The target is a DUF2185 domain-containing protein.

Target sequence: MSNDWAFAEPQTHAVVTLKQITEGEAPILLVFHEKSDGDWLFLDGGPFSVEEASLVPFQTIATLDPSIVELAKLPPGWTAKRSARGEPWQCSPSKELPEA

Starting minibinder: STSAQEFMIKIVKLFIKQMELNPELAKYYSDEMEELLEEFEEIVADNNESARELYEELLKRFKQ

The two are predicted to dock like this:
Amino acid sequence: MSNDWAFAEPQTHAVVTLKQITEGEAPILLVFHEKSDGDWLFLDGGPFSVEEASLVPFQTIATLDPSIVELAKLPPGWTAKRSARGEPWQCSPSKELPEA
Amino acid sequence: STSAQEFMIKIVKLFIKQMELNPELAKYYSDEMEELLEEFEEIVADNNESARELYEELLKRFKQ
Repeated sequence: MSNDWAFAEPQTHAVVTLKQITEGEAPILLVFHEKSDGDWLFLDGGPFSVEEASLVPFQTIATLDPSIVELAKLPPGWTAKRSARGEPWQCSPSKELPEA
Repeated sequence: STSAQEFMIKIVKLFIKQMELNPELAKYYSDEMEELLEEFEEIVADNNESARELYEELLKRFKQ
């Protein structure tokens, strides 16, 4: 049994992504680690519809694209972007949600 | 909150992030935004504070 999991969350932790990503049709280019509840969102940066949103185990994303392990220390409230698979991640604080 | 409410909150977060990153696409999402607003009103009625903040952000972006 391997202990190589880089993220604080367990491998079975549910994360949000898109069907085009899980089906191999689009690359992961945009990642959010949400401040308010610690959600992870893995997106391709393009448009999508509600039907394309998908909830999968974290390990599914890491298997699809092992380069996401580079984001293991991305804090809650931060965003990571890259222009293409294979390019360096550019990380920055996310914009906060507006006050009610 | 329920699992269905939590999933809807995640979807709304996705749309808000999309509109922040690609504001020119907001006009193409109008039917989906209206649908989300309707579903989100039910979640806000259940006194979910996180949902209320997201609902107000969604309204601001949809109504501009």

All the structures and binding outcomes described here come from computation, and none has been measured.

## Mutant 1: R52K

Does it matter which positive residue sits at position 52, in the binder's third helix?

Prediction: R52K leaves computed binding about level. Neither arginine nor lysine makes lasting contact with the target here, which probably explains why. The starting design remains the running best.

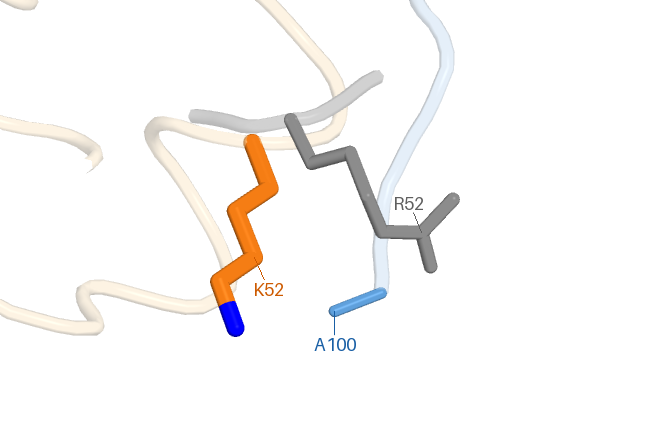
Binder edit R52K with target A100, showing the old side chain in gray, the new one in orange and the target in blue. The close-ups each come from a single predicted structure, whose polar contacts are dashed; only those that persist from model to model count as bonds in the text.

## Mutant 2: L25F+L54I

What happens when leucines in the second and third helices take other hydrophobic shapes?

Prediction: L25F+L54I has little effect on predicted binding and is not kept. The phenylalanine rests on target P47 just as leucine does, while I54 loses a faint touch on target L97. Binder E20 picks up contact with that same residue.

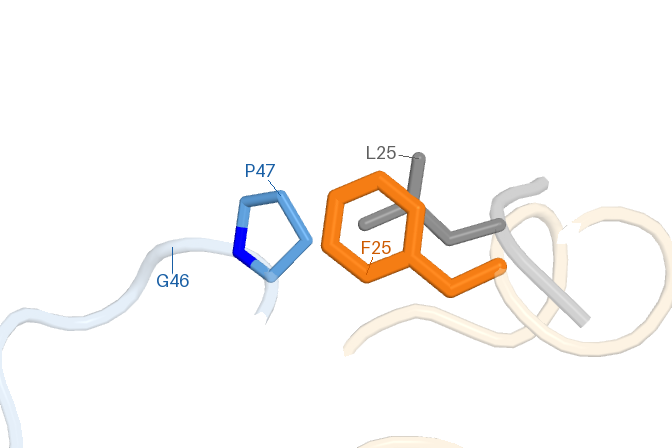
Binder edit L25F with target G46 and P47.

## Mutant 3: I11V+Y29F

What does trimming a carbon from binder I11 and a hydroxyl from Y29 do?

Prediction: Computed binding holds roughly steady with I11V+Y29F, so the running best stays. V11 keeps target V50 but no longer reaches A53. F29 gives up packing on target P47 and a hydrogen bond to the F48 backbone, and only grazes F48. These contacts seem dispensable in this setting.

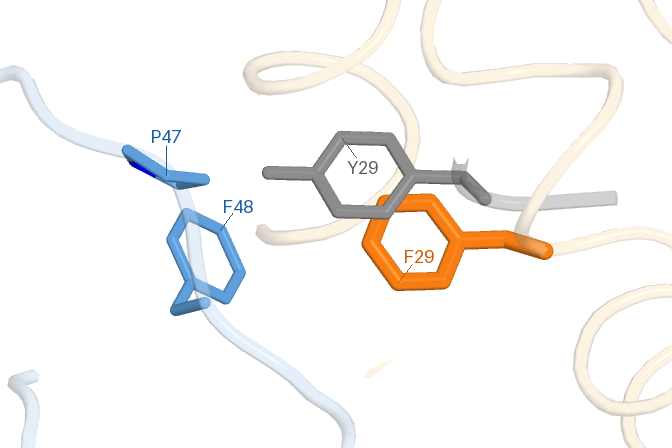
Binder edit Y29F with target P47 and F48.

## Mutant 4: K17R

How does arginine compare with lysine at position 17 of the first helix?

Prediction: K17R is predicted to improve binding and becomes the running best. Lysine lies against target F32 and forms a salt bridge with E34. Arginine keeps both, adding packing on target L97 and a hydrogen bond to the K95 backbone. Its broad guanidinium tip can serve several partners at once, which likely explains the gain. Elsewhere, binder S50 meets target A100, and binder E53 meets target P98.

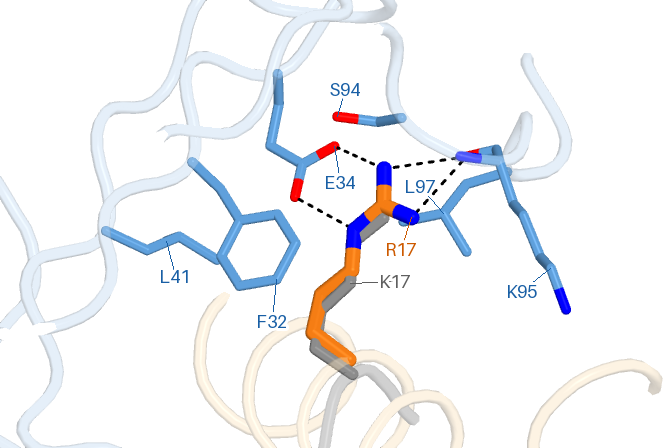
Binder edit K17R with target F32, E34, K95 and L97.

## Mutant 5: S50Y

What if the small serine at binder position 50 becomes a tyrosine?

Prediction: Computed binding goes up with S50Y, and the edit is carried forward. From the third helix, serine touches only target A100, whereas tyrosine lies along P98, E99 and A100. The wide ring plausibly gives the end of the target chain more surface to settle against.

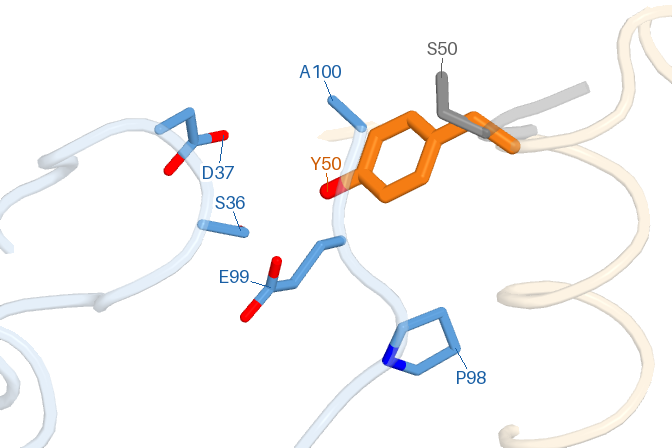
Binder edit S50Y with target P98, E99 and A100.

## Mutant 6: E20Q

Does removing the negative charge at binder position 20 make a difference?

Prediction: E20Q leaves modelled binding much the same and is set aside. Glutamine keeps the packing on target K95, adds a hydrogen bond to it through its own backbone, and also bonds to the backbone of target E96. These additions bring no clear gain, perhaps because they replace similar bonds to water.

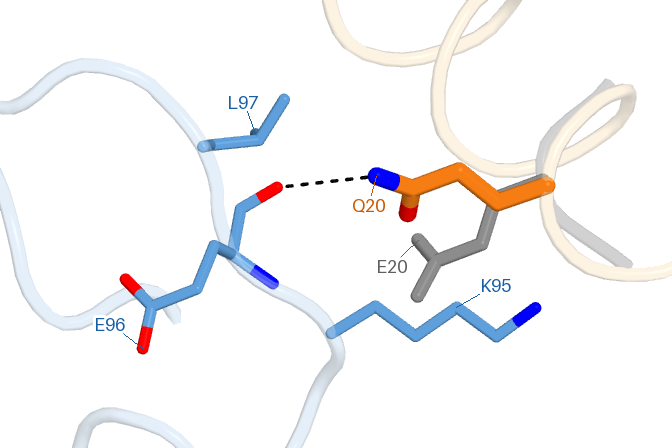
Binder edit E20Q with target K95, E96 and L97.

## Mutant 7: I11M+Y50I

How does the binder fare with methionine at 11 and isoleucine at 50?

Prediction: I11M+Y50I is predicted to impair binding and is dropped. M11 trades target V50 for V16 while keeping A53, and I50 holds target E99 and A100 but loses P98. Binder K13 gains a hydrogen bond to target S36, but other contacts disappear, including binder L14 with target L41. Either edit, or both, could be responsible.

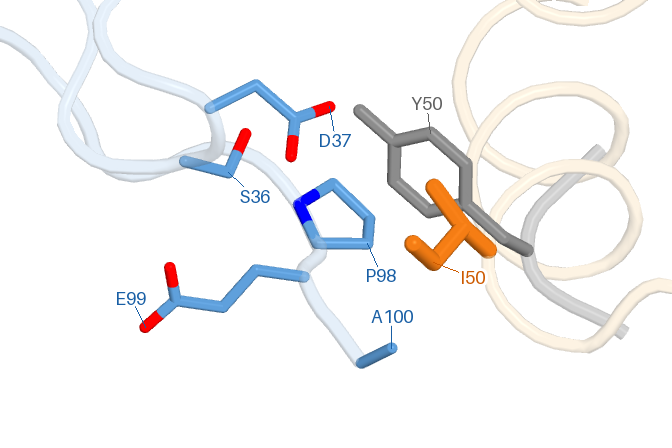
Binder edit Y50I with target P98, E99 and A100.

## Mutant 8: L14M+M33N

What comes of putting methionine at 14 in the first helix and asparagine at 33 in the second?

Prediction: L14M+M33N is predicted to boost binding, giving a new running best. Leucine sits in a hydrophobic patch formed by target V16, L41, L43 and F48. The longer, more flexible methionine keeps these and reaches L18 and A53 too.

N33 brushes target V50, where M33 has no stable contact. Binder L36 also gains packing on V50, while binder E32 loses its hold on target S49 and V50. Better filling of the patch is a likely explanation, though neither edit is tested alone.

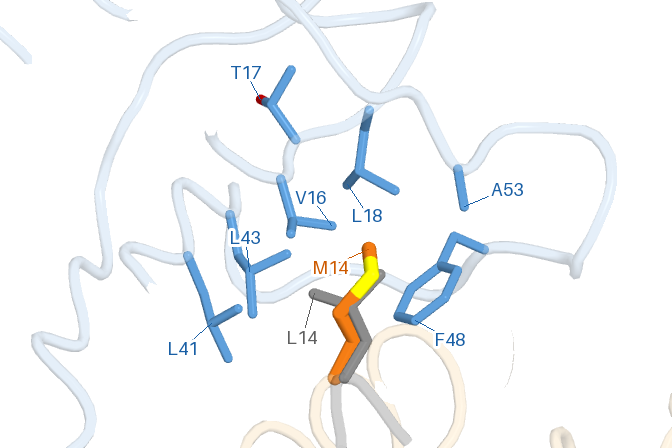
Binder edit L14M with target V16, L18, L41, L43, F48 and A53.

## Mutant 9: Q18T+E20Q+L21I

What is the effect of reworking the end of the first helix?

Prediction: With Q18T+E20Q+L21I, computed binding goes up, and all three edits join the running best. T18 loses glutamine's hydrogen bonds to the target backbone at G45 and G46 and only skims the surface. Q20 again bonds to target K95 and E96, and I21 adds target K81 to leucine's contacts with L30 and F32. Since E20Q alone changes little in an earlier design, the gain probably involves the other edits or the combination.

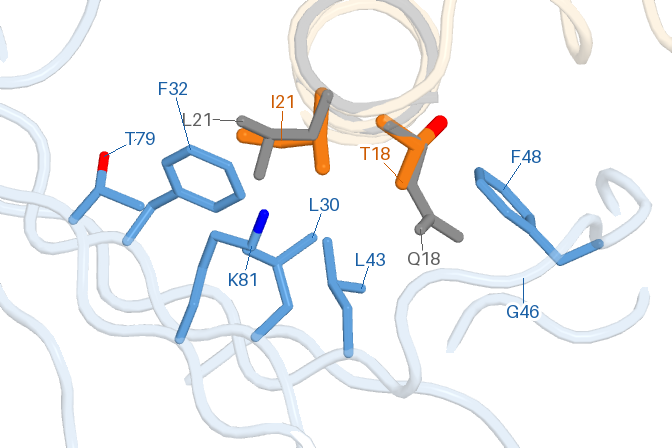
Binder edits Q18T+L21I with target L30, F32, G46, F48 and K81.

## Mutant 10: R17F

What happens when an aromatic ring replaces binder R17?

Prediction: R17F is predicted to diminish binding, so arginine stays. The ring packs against target F32, E34, L41 and L97, but cannot form the salt bridge to E34 or the hydrogen bond to the K95 backbone. Binder Q20 also loses its bonds to target K95 and E96. Although binder K13 now pairs with E34, that apparently does not make up for arginine's polar network.

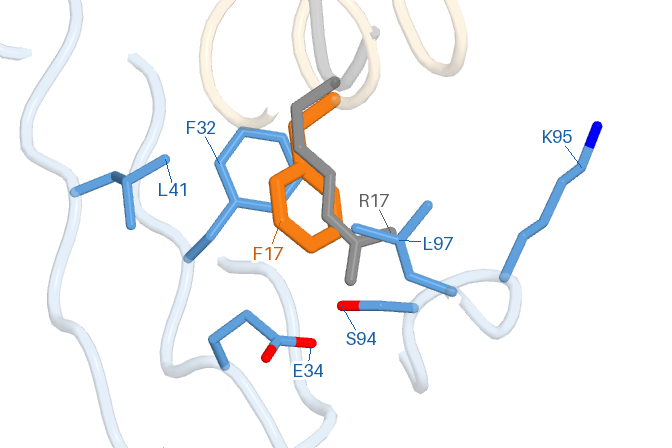
Binder edit R17F with target F32, E34, L41, K95 and L97.

## Mutant 11: Y29F+L36F

How does a pair of phenylalanines in the second helix affect the design?

Prediction: Y29F+L36F is predicted to improve binding, and both edits are kept. Their partners do not change: target P47 and F48 for position 29, and target V50 for position 36. The new contacts lie elsewhere, as binder N22 hydrogen bonds to the target G45 backbone, and binder N33 packs on target V50 and bonds to its backbone. The helix may sit more snugly, but neither edit can take sole credit.

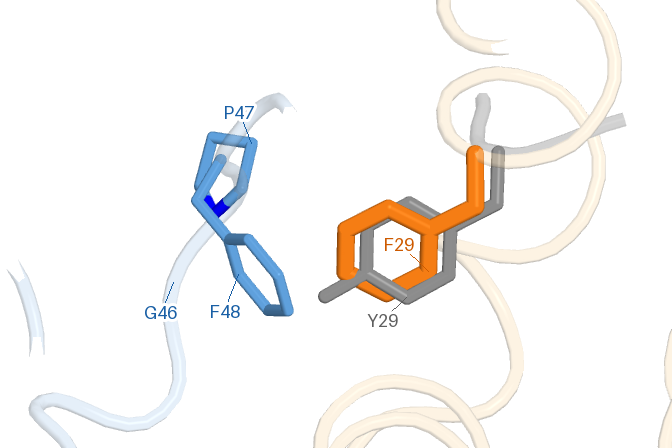
Binder edit Y29F with target G46, P47 and F48.

## Mutant 12: F15M

Does it matter whether binder position 15 carries a ring or a flexible chain?

Prediction: Computed binding barely moves with F15M, and F15 stays. Methionine keeps target F48 but loses V50, and binder I21 slips off target K81. Hydrophobic contact with F48 may be enough here.

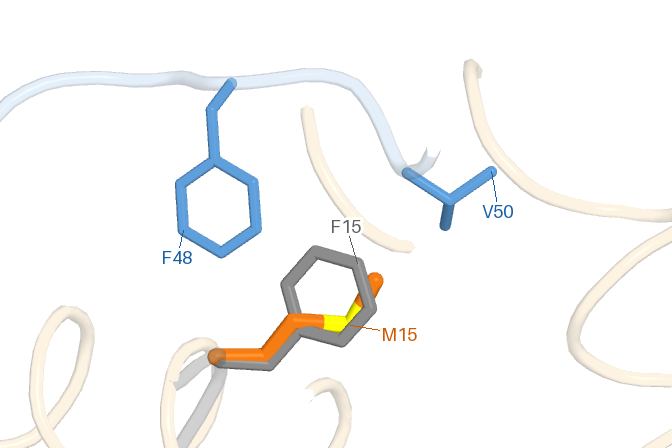
Binder edit F15M with target F48 and V50.

## Mutant 13: L25H

What does a polar ring do at position 25, early in the second helix?

Prediction: L25H is predicted to leave binding essentially unchanged and is not adopted. Like leucine, histidine rests on target G46 and P47. It adds a hydrogen bond to the target G45 backbone, whose benefit may be offset by the cost of shedding water.

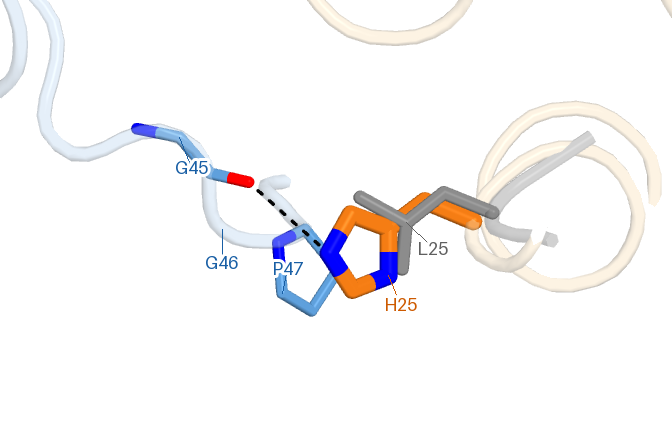
Binder edit L25H with target G45, G46 and P47.

## Mutant 14: M14W

How does the target's hydrophobic patch respond to tryptophan at binder position 14?

Prediction: Computed binding goes down with M14W, so methionine is retained. Tryptophan keeps target L18, L43, F48 and A53 and adds S49, but loses V16 and L41, which both leucine and methionine reach. Binder T18 and M19 gain contact with target F48, while binder Y28 and F29 come off target P47. The rigid, bulky ring seems to fit poorly and disturb its neighbours.

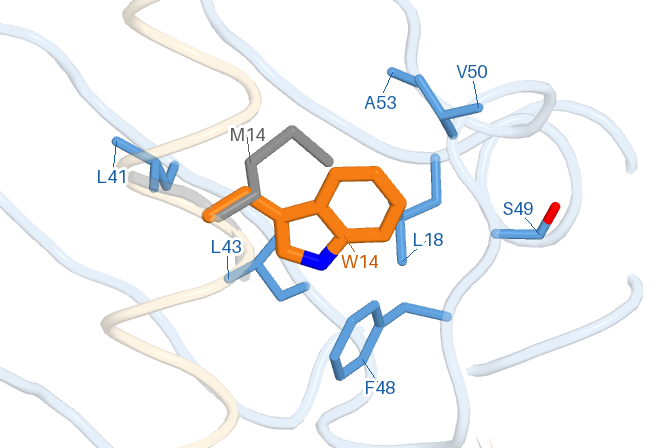
Binder edit M14W with target L18, L41, L43, F48, S49 and A53.

## Mutant 15: I21K

What if binder position 21 carries a positive charge?

Prediction: I21K is predicted to impair binding severely and is discarded. Isoleucine packs on target L30 and K81. Lysine packs on target L30, F32 and T79, hydrogen bonds to S92, and bonds to K81 through its own backbone, so its contacts alone do not explain the drop. Placing a charge among hydrophobic residues and near K81 may be costly. Binder Q20 also loses its hydrogen bonds to target K95 and E96.

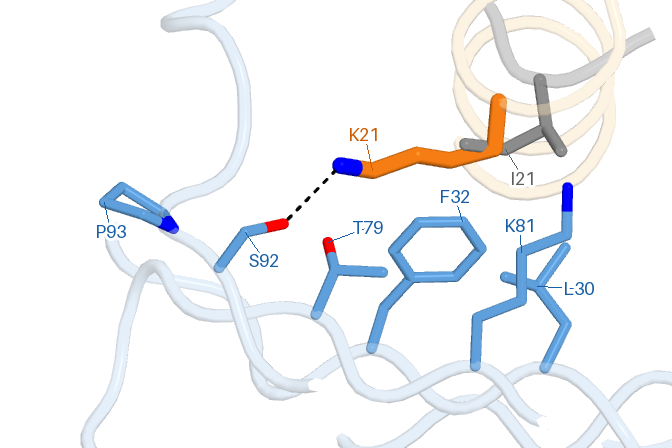
Binder edit I21K with target L30, F32, T79, K81 and S92.

## Mutant 16: A4E+E53G+K63N

What do scattered edits in the first and third helices add up to?

Prediction: A4E+E53G+K63N makes little difference to computed binding, and the running best stands. Binder positions 4 and 63 have no lasting target contact before or after. G53 retains only a trace of glutamate's packing on target P98, suggesting that this contact contributes little.

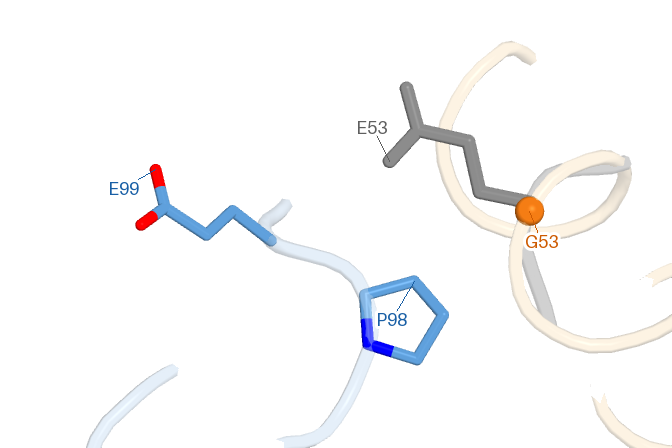
Binder edit E53G with target P98 and E99.

## Mutant 17: N22L

How does leucine compare with asparagine in the loop after the binder's first helix?

Prediction: Computed binding goes down sharply with N22L, so N22 stays. Asparagine hydrogen bonds to the target G45 backbone, which a leucine side chain cannot do. The mutant cannot be placed reliably on the target, leaving its contacts unknown. Asparagine may matter both for that bond and for shaping the turn between the helices.

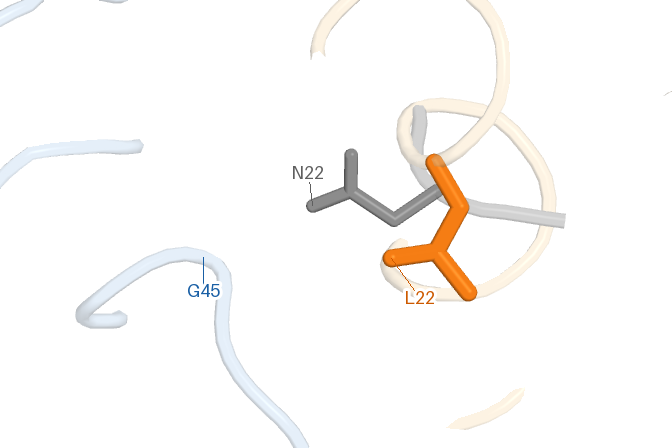
Binder edit N22L with target G45.

## Mutant 18: L25Y

Does a large aromatic side chain at binder position 25 change anything?

Prediction: L25Y leaves predicted binding about where it is, and leucine is kept. Tyrosine covers the same target residues, G46 and P47. With phenylalanine and histidine also neutral, this position appears tolerant.

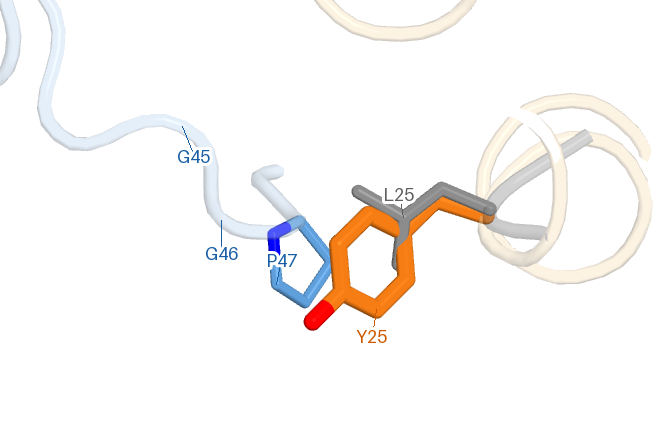
Binder edit L25Y with target G45, G46 and P47.

## Mutant 19: R17P+Y28F

What follows from proline at binder position 17 together with phenylalanine at 28?

Prediction: R17P+Y28F is predicted to diminish binding greatly and is not kept. Proline retains target F32 but loses arginine's links to E34, K95 and L97, and binder Q20 again loses its hydrogen bonds. F28 lacks tyrosine's packing on target P47 and F48. Proline may also distort the first helix, though the effects of the two edits cannot be separated.

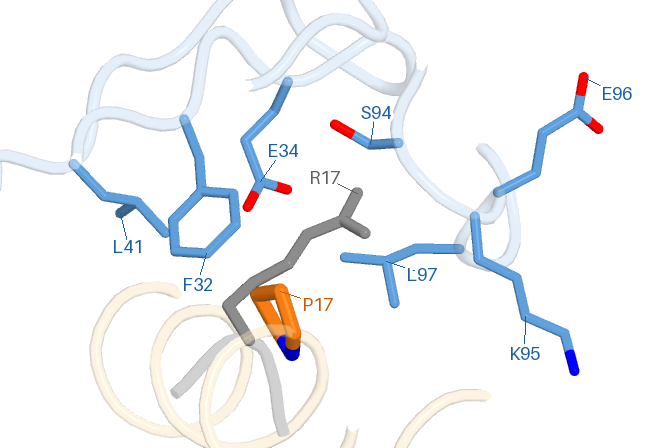
Binder edit R17P with target F32, E34, K95, E96 and L97.

## The final design

The overall best is mutant 11, which carries L14M+K17R+Q18T+E20Q+L21I+Y29F+M33N+L36F+S50Y. It is predicted to bind far better than the starting design, and its interface is modelled with confidence.

Final sequence: STSAQEFMIKIVKMFIRTMQINPELAKYFSDENEEFLEEFEEIVADNNEYARELYEELLKRFKQ

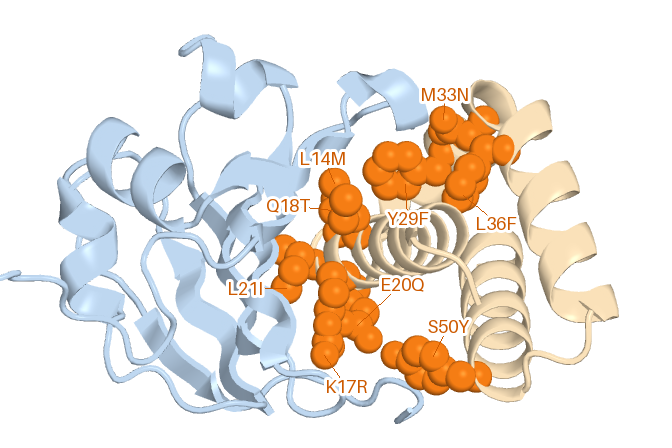
The final complex, with the target in pale blue, the binder in pale orange and side chains that differ from the start as orange spheres.

## What this target wants from a binder

The predictions favor a first helix that lays hydrophobic side chains across the target. At its center, a flexible methionine at binder position 14 spans target V16, L18, L41, L43, F48 and A53. Binder F7, I11 and F15 extend that surface, and an uncharged, aliphatic residue at 21 suits target L30. From the second helix, aromatic Y28, F29 and F36 cover the stretch containing target P47, F48 and V50.

Around this core, the predictions favor well-placed polar groups. Arginine at binder position 17 links target E34 to the K95 backbone, asparagine at 22 bonds to target G45, and binder K10 and K13 meet the acidic patch at target D37 and D39. Binder Q20 and N33 add backbone hydrogen bonds, though neither shows a benefit alone. On the third helix, a broad tyrosine ring at 50 supports the target's tail from P98 to A100.

The predictions argue against tryptophan at binder position 14, lysine at 21, leucine at 22, and giving up the polar contacts of R17. Positions 25 and 52 accept the substitutions tried, and an extra hydrogen bond does not by itself guarantee better computed binding.